# Mutating an antibody Fv against Bacillus subtilis YjcQ

This site on YjcQ, an uncharacterized protein from Bacillus subtilis, posed a problem of mixed chemistry. Exposed phenylalanine, leucine and tyrosine side chains lay among glutamates and lysines, on a surface made largely of helices and loops. A binder had to cover the nonpolar patches while compensating any charged or backbone groups that it cut off from water.

None of these binders was made or assayed, and all structures and effects on binding were predictions.

Target sequence: MNKDKLRYAILKEIFEGNTPLSENDIGVTEDQFDDAVNFLKREGYIIGVHYSDDRPHLYKLGPELTEKGENYLKENGTWSKAYKTIKEIKDWIK

Starting Fv: VH: QVQLVQSGAEVKKPGSSVKVSCKASGGIFTDYTMHWVRQAPGQGLEYLGYIDPEADYTNYNEKFKGRVTITADKSTSTAYMELSSLRSEDTAVYYCARGDYDKEEGRNFYWGQGTMVTVSS VL: DVVMTQSPLSLPVTLGQPASISCRSSQSLDRAFGVIDLYWFQQRPGQSPRRLIYKASNRDSGVPDRFSGSGSGTDFTLKISRVEAEDVGVYYCMQGKRLPFTFGQGTKLEIK

This is the structural model for those sequences.
């Protein structure tokens, strides 16, 4: 599983307003999803992550990209059409 | 079709509390966020906060210093806003609004009819 | 908080004449890929607000084509090419980029 692609997919889905978003929507493990979200929050790509039961949650309203997060999407612009639906993300990130 | 029906007008004394209800129909209540906005006479719109009924999560405008409490009852598809320690400055029409997001159109609100709250001695 | 500033706050207009309303934000409302999180709402007398314009320049369903929005970054404009009696009311810009959502002070449009 390509960690950079998973991070990109989460940013793209938040940007497009496809929240709430969880590991089950993408078809990855809790550990893979949580690692990606915690990285994005810690490194300043996203804000509005809420923690419950010691896990990050991307609720309907709240998650937002920072300018750094938007720049990541632009810098990886060739990935913008790598998949169309959330169900295709797993195959793309492998 | 989205319809939001709010409780009736209220007259309150300073220092008391008010609780306004907002019953939603048209769509799945837990698919949306419910927002509260007020409008003092002759003034603009002021955002109070929202509830996400699915997540049971609330977010408030910090200006209100913990005086506002927003709740929802999923079994009745009803949101509530309670404002405590009322002051004359809290005299306003209070609106509930269902928050929608669409990828193409972005943000929208579908508003209730408004509830006049008058705070006077 | 993102501060939204409108001008004018009062706009008397002769029927059939154009009207123009300015909105300025304290931060850029541009997002990646040309997305702009600026919205215009109309509030007719005695009614709740309704969305007129989404993403700075797009008319909502059922909004007459005499309404147009423009702008990017921090400066935005709503124009009415030919004011009609039904256009009386208060117009608000709103930013949807950052919580809390914030509105301009409103512009009261009146027929003189």
């Amino acid at each position: 599983m390509n960690k950079d692609k998973l991070r990109y997919a989460i940013l793209k889905e938040i940007f497009e307003g496809n929240t709430p978003l969880s590991e089950n929507d993408i078809g990855v493990t809790e550990d893979q999803f949580d690692d990606a979200v915690n990285f994005l929050k810690r490194e300043g790509y996203i804000i509005g992550v809420h923690y419950s039961d010691d896990r990050p949650h991307l609720y309907k309203l709240g998650p937002e990209l920072t300018e750094k997060g938007e720049n990541y999407l632009k810098e990886n612009g060739t990935w913008s059409k790598a998949y169309k639906t959330i169900k295709e993300i797993k195959d793309w990130i492998k | 079709q989205v319809q939001l029906v709010q409780s009736g007008a209220e007259v309150k004394k300073p220092g008391s509390s008010v609780k306004v209800s907002c019953k939603a129909s048209g769509g799945i209540f837990t698919d949306y966020t419910m927002h509260w906005v007020r409008q003092a006479p002759g003034q603009g719109l002021e955002y109070l906060g929202y509830i996400d009924p699915e997540a049971d999560y609330t977010n408030y405008n910090e200006k209100f210093k913990g005086r506002v409490t927003i709740t929802a009852d999923k079994s009745t598809s009803t949101a509530y806003m309670e404002l405590s320690s009322l002051r004359s400055e809290d005299t306003a029409v209070y609106y509930c609004a269902r928050g929608d997001y669409d990828k193409e159109e972005g943000r929208n609100f579908y508003w209730g009819q408004g509830t006049m709250v008058t705070v006077s001695s | 908080d993102v501060v939204m500033t409108q001008s004018p706050l009062s706009l008397p207009v002769t029927l059939g004449q154009p009207a123009s309303i300015s909105c300025r934000s304290s931060q850029s409302l541009d997002r990646a890929f040309g997305v702009i999180d600026l919205y215009w709402f109309q509030q007719r007398p005695g009614q709740s607000p309704r969305r007129l314009i989404y993403k700075a320049s797009n008319r909502d369903s059922g909004v007459p084509d005499r309404f147009s929005g423009s702008g990017s970054g921090t400066d935005f404009t709503l124009k009415i090419s030919r004011v009609e009696a039904e256009d009386v009311g208060v117009y608000y810009c709103m930013q949807g980029k950052r919580l809390p959502f914030t509105f301009g002070q409103g512009t009261k449009l009146e027929i003189k």

Residues were numbered sequentially along each chain, without an antibody numbering scheme.

## Heavy-chain Y to R at position 101; light-chain F to V at position 33 and L to V at position 99

Predicted affinity fell sharply for this mutant. In the starting design, heavy-chain Y101 lay against target E16 and G17, light-chain F33 against target F15, L73 and K74, and light-chain L99 against target L61. The smaller valines may have covered too little nonpolar surface, but the mutant could not be placed reliably, and no single mutation could be blamed.

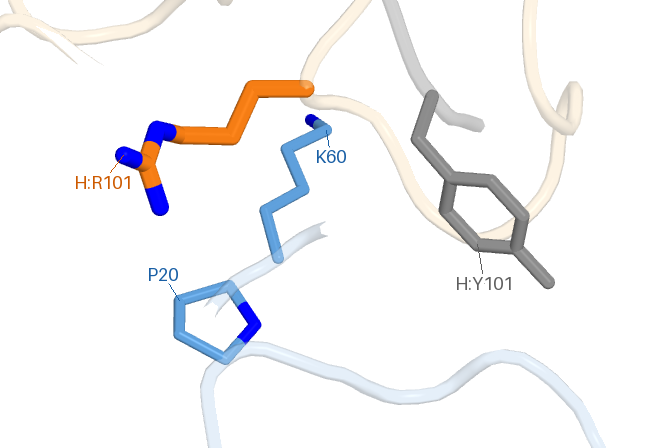
Heavy-chain Y to R at position 101 near target P20 and K60, with the old binder overlaid on the new pose (old side chain gray, new orange, target blue). These views use one predicted model apiece and draw its polar contacts as dashes; the discussion ignores those that don't recur across predictions.

## Heavy-chain T to S at position 30; light-chain V to I at position 35 and K to Y at position 97

This mutant was predicted to bind better and replaced the start as the running best. Light-chain I35 in CDR-L1 kept the valine's contact with target F15. In CDR-L3, Y97 only grazed target E64 and E70, much as the lysine had grazed E64. Heavy-chain S30 lost a backbone hydrogen bond to target K60, and the salt bridge to target E64 passed from light-chain R98 to heavy-chain R107. These contacts did not clearly explain the gain.

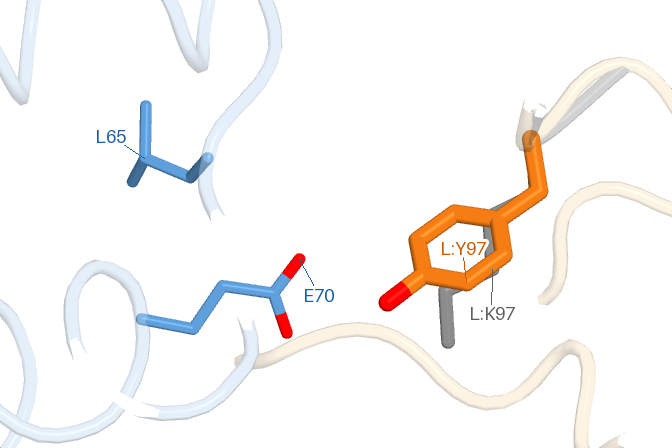
Light-chain K to Y at position 97, with target L65 and E70.

## Light-chain L to R at position 99

Arginine at this CDR-L3 position was predicted to boost binding slightly and was carried forward. The leucine had rested on target L61. Arginine kept that contact, hydrogen-bonded to the backbone of target L61 and P63, and met target E64 through packing and a backbone hydrogen bond. Its long stem and hydrogen-donating tip probably suited a loop offering both nonpolar surface and carbonyls. Nearby, light-chain R98 regained its salt bridge.

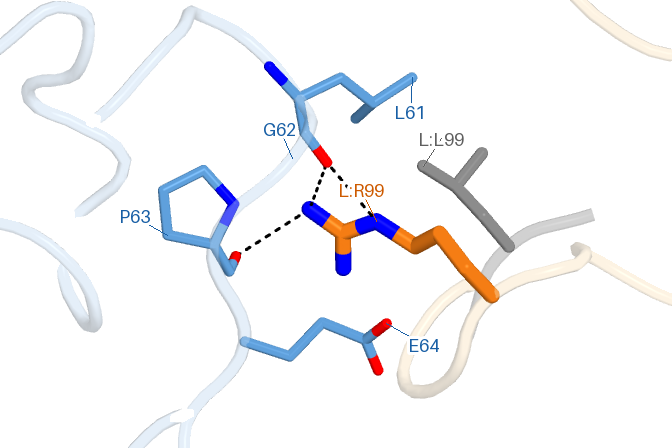
Light-chain L to R at position 99, with target L61, G62, P63 and E64.

## Heavy-chain D to W at position 31; light-chain A to Y at position 32 and Y to L at position 97

The combination was predicted to be very damaging. Light-chain A32 had fitted against target F15 and K74, light-chain Y97 had leaned on target E70, and heavy-chain D31 had only skimmed target K60. The new aromatic rings may have crowded the interface, although there was no dependable model of the complex to confirm it.

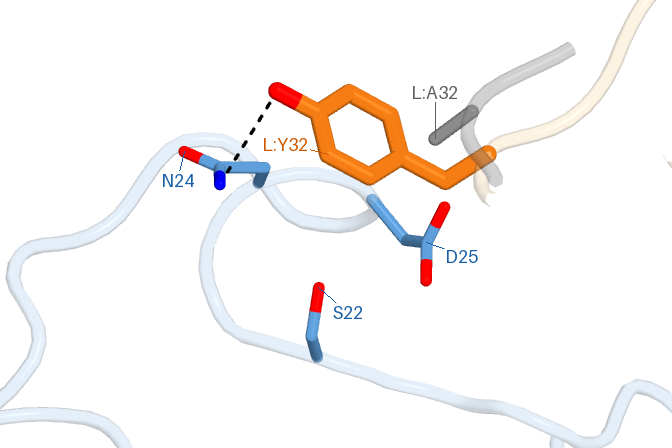
Light-chain A to Y at position 32 near target S22, N24 and D25, with the old binder overlaid on the new pose.

## Light-chain I to F at position 35

Phenylalanine was predicted to be tolerated, with no gain, so isoleucine stayed. Both packed against target F15, as valine had, suggesting room for nonpolar side chains of several sizes. Elsewhere, the heavy chain gained hydrogen bonds to the target backbone but lost salt bridges to target K60 and E16.

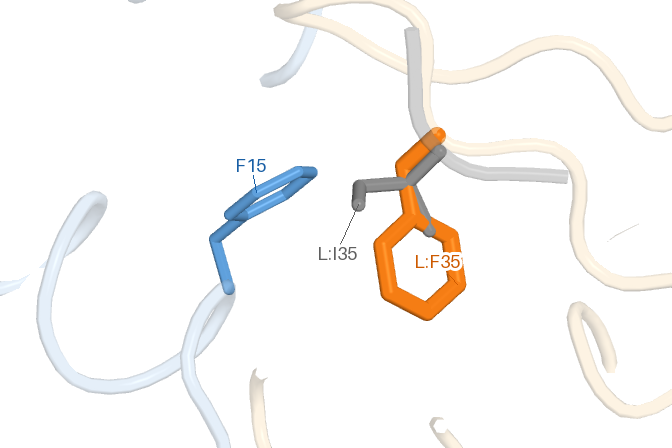
Light-chain I to F at position 35, with target F15.

## Light-chain F to G at position 33

The glycine mutant was predicted to bind far worse. F33 in CDR-L1 had covered target F15, L73 and S80, and without it no convincing binding arrangement emerged. This lone mutation pointed to an important role for the ring in burying that patch, though glycine may also have loosened the loop.

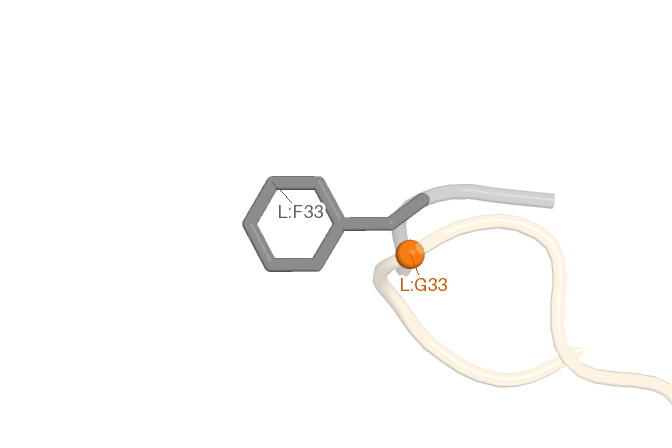
Light-chain F to G at position 33, with the old binder overlaid on the new pose and no target residue near enough to draw.

## Heavy-chain D to Q at position 52 and K to Q at position 103; light-chain Y to E at position 97

Together these mutations were predicted to diminish binding greatly. Heavy-chain D52 and K103 had formed salt bridges with target K60 and E16, respectively, which neutral glutamines could not do. Light-chain E97 also put an acid where tyrosine had touched target E70. Poorer charge matching was a plausible cause, but the mutant's own contacts were uncertain.

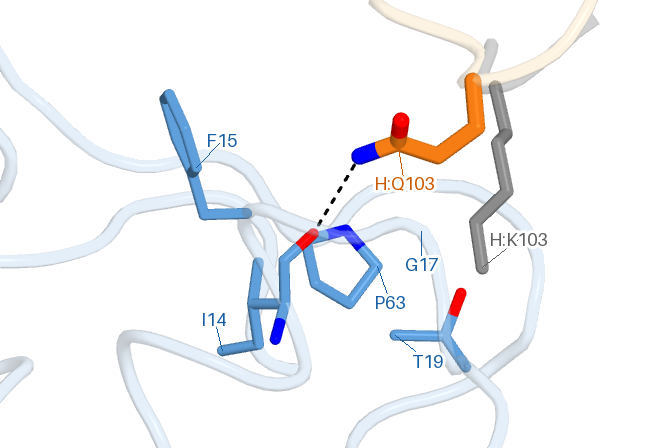
Heavy-chain K to Q at position 103 near target I14, F15, G17, T19 and P63, with the old binder overlaid on the new pose.

## Heavy-chain I to T at position 28, A to P at position 55 and R to I at position 107

Predicted affinity rose slightly, and all three mutations entered the running best. P55 in CDR-H2 sat against target Y59, as alanine had, and may have stiffened its loop. Neither T28 nor I107 made lasting contact, and the old R107 had only brushed target L61. Heavy-chain Y50 gained hydrogen bonds to the backbone of target K60 and G62, while heavy-chain E54 lost its salt bridge to K60. The benefit could not be assigned to one mutation.

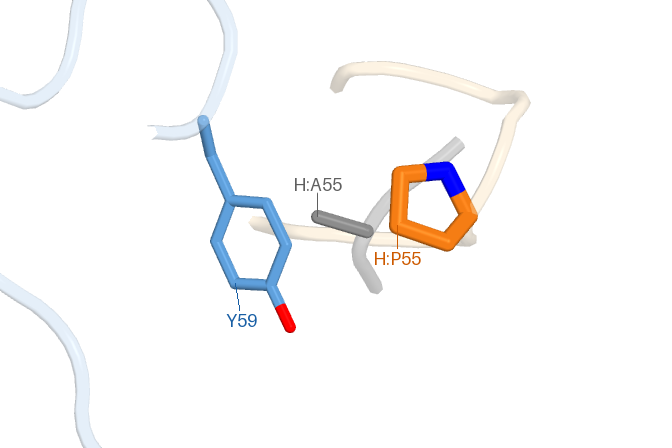
Heavy-chain A to P at position 55, with target Y59.

## Heavy-chain K to P at position 103 and E to D at position 104

This CDR-H3 pair left predicted affinity about level and was not kept. Proline gave up the lysine's packing and salt bridge with target E16, while position 104 had no stable contact with either acid. The bridge seemed dispensable, as exposed ion pairs often are, although a new hydrogen bond between heavy-chain Y57 and target H50 may have compensated.

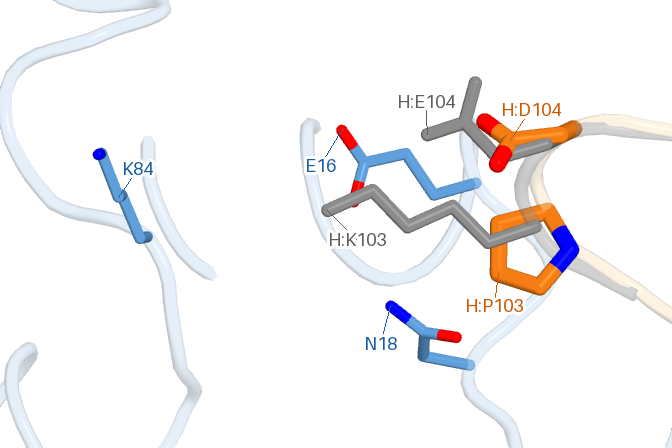
Heavy-chain K to P at position 103 and E to D at position 104, with target E16, N18 and K84.

## Light-chain F to I at position 33 and R to K at position 99

This mutant was predicted to bind much worse than the running best. I33 lost the phenylalanine's hold on target F15, L73 and S80. K99 still hydrogen-bonded to the backbone of target L61 but lacked the arginine's bonds to P63 and E64, and the Fv shifted on the target. Preserving nonpolar character and charge was apparently not enough.

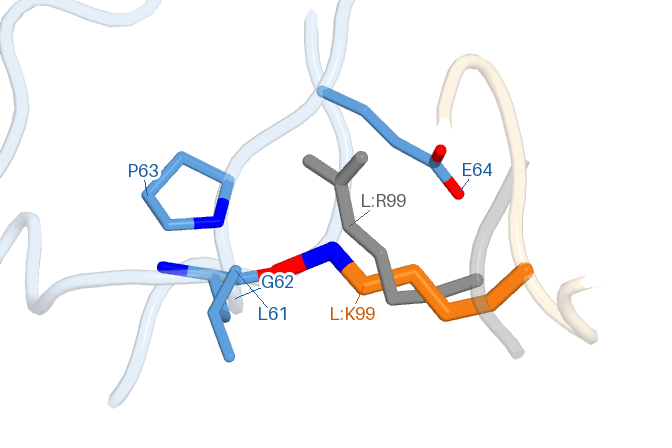
Light-chain R to K at position 99, with target L61, G62, P63 and E64.

## Heavy-chain Y to S at position 57; light-chain R to Y at position 31 and F to L at position 33

A steep fall in predicted affinity followed. Heavy-chain Y57 had packed against target H50 and Y59, light-chain R31 had paired with target E70, and both R31 and F33 had helped cover target F15. Losing aromatic packing and a salt bridge together could account for the fall, but the new complex was too uncertain to inspect.

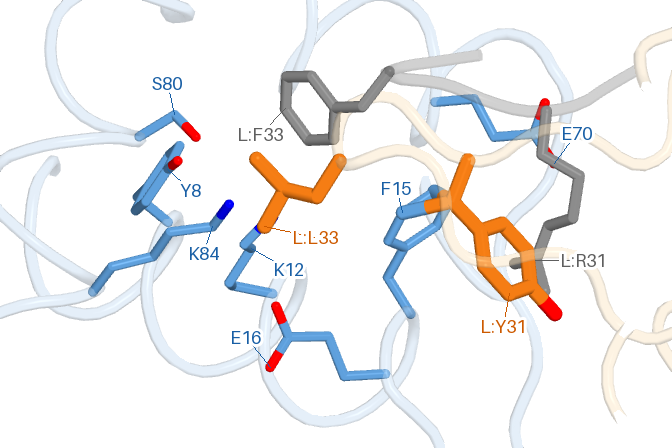
Light-chain F to L at position 33 and R to Y at position 31, with target residues including F15, E16, E70 and S80.

## Heavy-chain S to T at position 30, D to G at position 56 and Y to H at position 101

These mutations were predicted to be tolerated but did not displace the running best. Serine and threonine at position 30 both made a backbone hydrogen bond to target K60 here, and position 56 had no consistent partner. H101 stayed on target G17 but lost the tyrosine's contacts with E16 and L61. A new salt bridge from light-chain R99 to target E64 may have offset that loss.

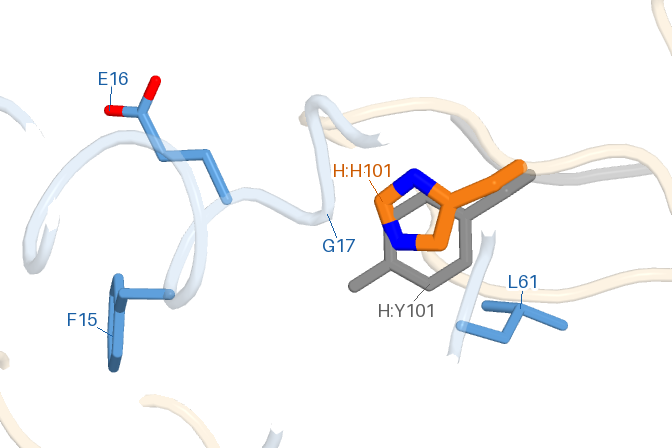
Heavy-chain Y to H at position 101, with target F15, E16, G17 and L61.

## Light-chain A to L at position 32, Y to F at position 97 and R to L at position 99

The set was predicted to be severely damaging, and its placement on the target was unreliable. It removed the Y97 hydroxyl, which by now bonded to target E67, and the R99 side chain that reached the target backbone. It also added bulk beside target F15 and K74. Leucine at position 99 had been only slightly behind arginine earlier, so the other mutations or the changed background probably contributed.

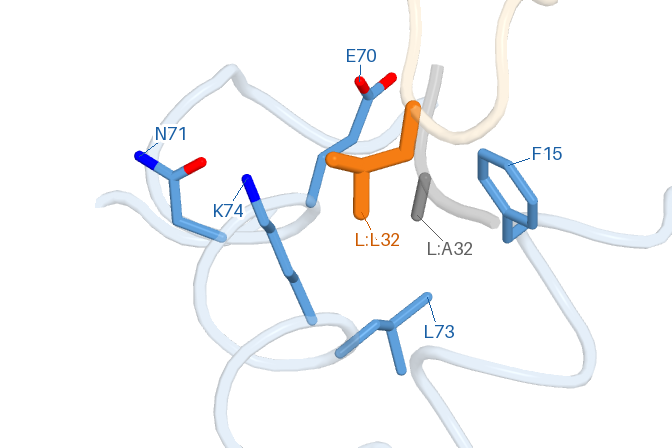
Light-chain A to L at position 32, with target F15, E70, N71, L73 and K74.

## Heavy-chain Y to N at position 50

Asparagine was predicted to diminish binding substantially. Y50 in CDR-H2 had pressed against target L61 and hydrogen-bonded to the backbone of K60 and G62, whereas N50 scarcely reached L61. Heavy-chain D52 also lost its salt bridge to target K60, and new contacts elsewhere did not make up the difference. Asparagine was probably too short to replace either the ring or its hydroxyl.

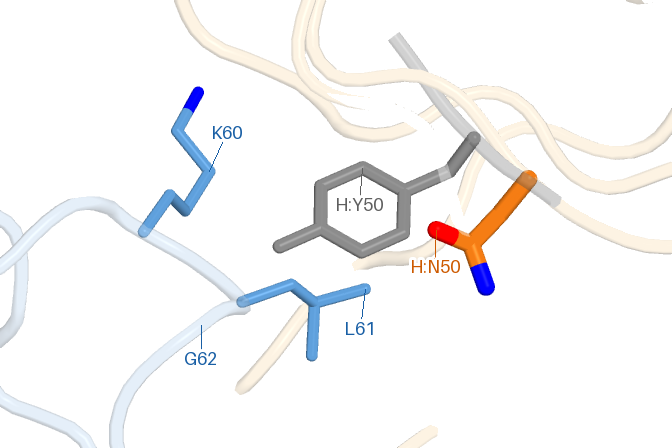
Heavy-chain Y to N at position 50, with target K60, L61 and G62.

## Light-chain R to Q at position 99

With glutamine here, predicted affinity fell a long way. Arginine had engaged target L61, P63 and E64, while the mutant yielded no trustworthy structure. Glutamine may have offered neither arginine's reach and charge nor the nonpolar packing of the original leucine.

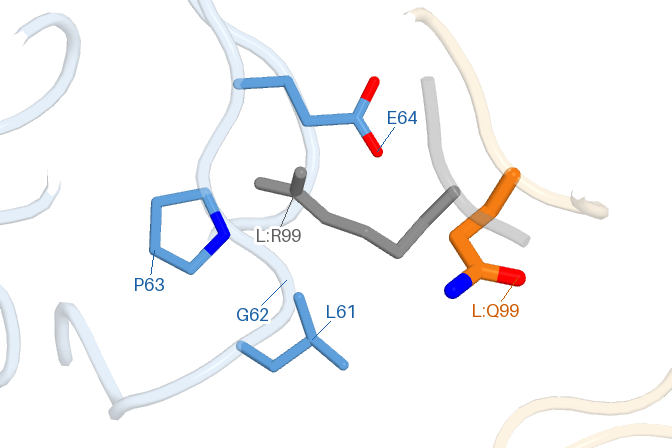
Light-chain R to Q at position 99, with target L61, G62, P63 and E64.

## Heavy-chain D to G at position 56 and K to P at position 103

This pairing was predicted to be slightly advantageous and became the running best. P103 again traded the salt bridge with target E16 for glancing contact with E16 and N18. G56, like the aspartate, had no steady partner, while light-chain F101 regained its packing against target L61. Altered loop shape might explain a gain that the mutated residues' contacts did not. Both mutations had appeared earlier in neutral combinations.

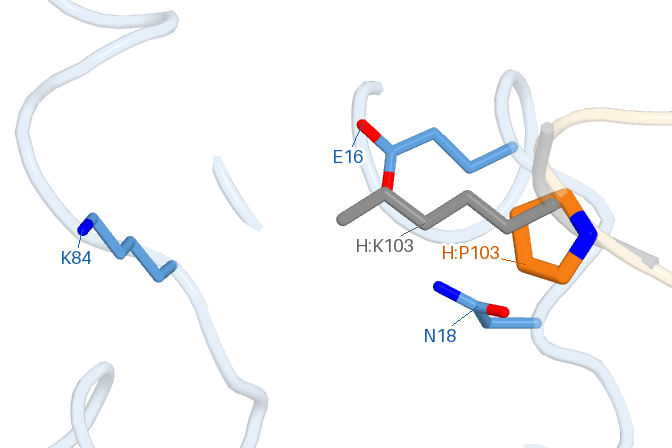
Heavy-chain K to P at position 103, with target E16, N18 and K84.

## Heavy-chain S to T at position 30; light-chain Y to R at position 97 and R to L at position 99

The mutant was predicted to bind far worse and could not be positioned with confidence. Light-chain Y97 had contacted target E67 and E70, and R99 had held the adjacent target loop. Since heavy-chain T30 had earlier preserved the backbone bond to target K60, the two CDR-L3 mutations were the likelier cause.

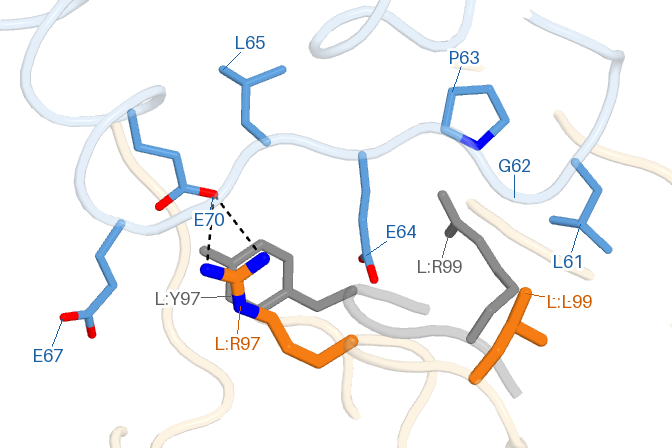
Light-chain Y to R at position 97 and R to L at position 99, with target L61 through L65, E67 and E70.

## Heavy-chain P to K at position 103

Restoring lysine left predicted affinity essentially unchanged, so proline stayed. Lysine recovered the packing and salt bridge with target E16, while heavy-chain Y101 exchanged contact with E16 for target L61. This isolated reversal suggested that the bridge brought little net benefit.

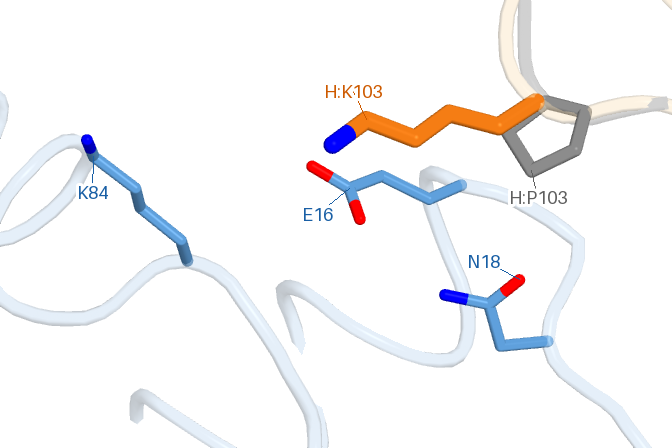
Heavy-chain P to K at position 103, with target E16, N18 and K84.

## The resulting design

The overall best was the mutant that added heavy-chain G56 and P103. It also carried heavy-chain T28, S30, P55 and I107 and light-chain I35, Y97 and R99. It was predicted to bind far better than the start, with a confidently modelled interface.

Final Fv: VH: QVQLVQSGAEVKKPGSSVKVSCKASGGTFSDYTMHWVRQAPGQGLEYLGYIDPEPGYTNYNEKFKGRVTITADKSTSTAYMELSSLRSEDTAVYYCARGDYDPEEGINFYWGQGTMVTVSS VL: DVVMTQSPLSLPVTLGQPASISCRSSQSLDRAFGIIDLYWFQQRPGQSPRRLIYKASNRDSGVPDRFSGSGSGTDFTLKISRVEAEDVGVYYCMQGYRRPFTFGQGTKLEIK

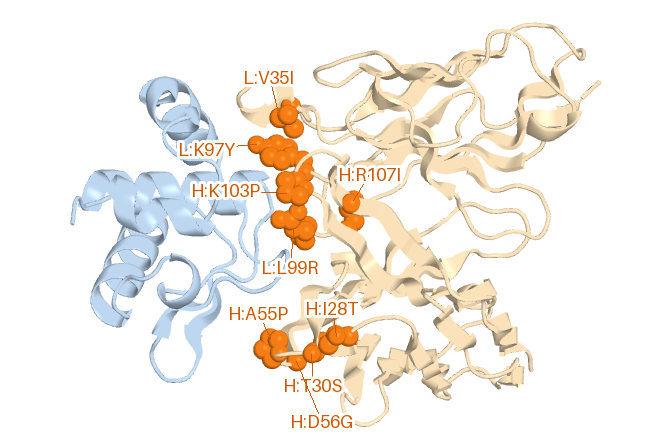
The whole final complex, with the target pale blue, the binder pale orange and side chains that differ from the start as orange spheres.

## What YjcQ wanted from a binder

Around target F15 and L73, the predictions favored nonpolar cover: phenylalanine at light-chain position 33, supported by a small A32 and a hydrophobic residue at 35. Along target K60 to P63, they favored long side chains that could both pack and hydrogen-bond to backbone, namely heavy-chain Y50 and light-chain R99. Around these anchors, heavy-chain D52 paired with target K60 and heavy-chain Y57 covered target H50 and Y59. Light-chain R31, Y97 and R98 met target E70, E67 and E64, respectively. None of these surrounding contacts was probed by a single mutation.

The clearest things to avoid were glycine at light-chain 33, glutamine at light-chain 99 and asparagine at heavy-chain 50, each predicted to be very damaging alone. Other replacements for light-chain F33, larger residues at A32 and substitutes for Y97 also fared poorly, though they were tried only in combinations. Light-chain position 35 and heavy-chain position 103 allowed more freedom, and a salt bridge to target E16 gave no evident rise in predicted affinity.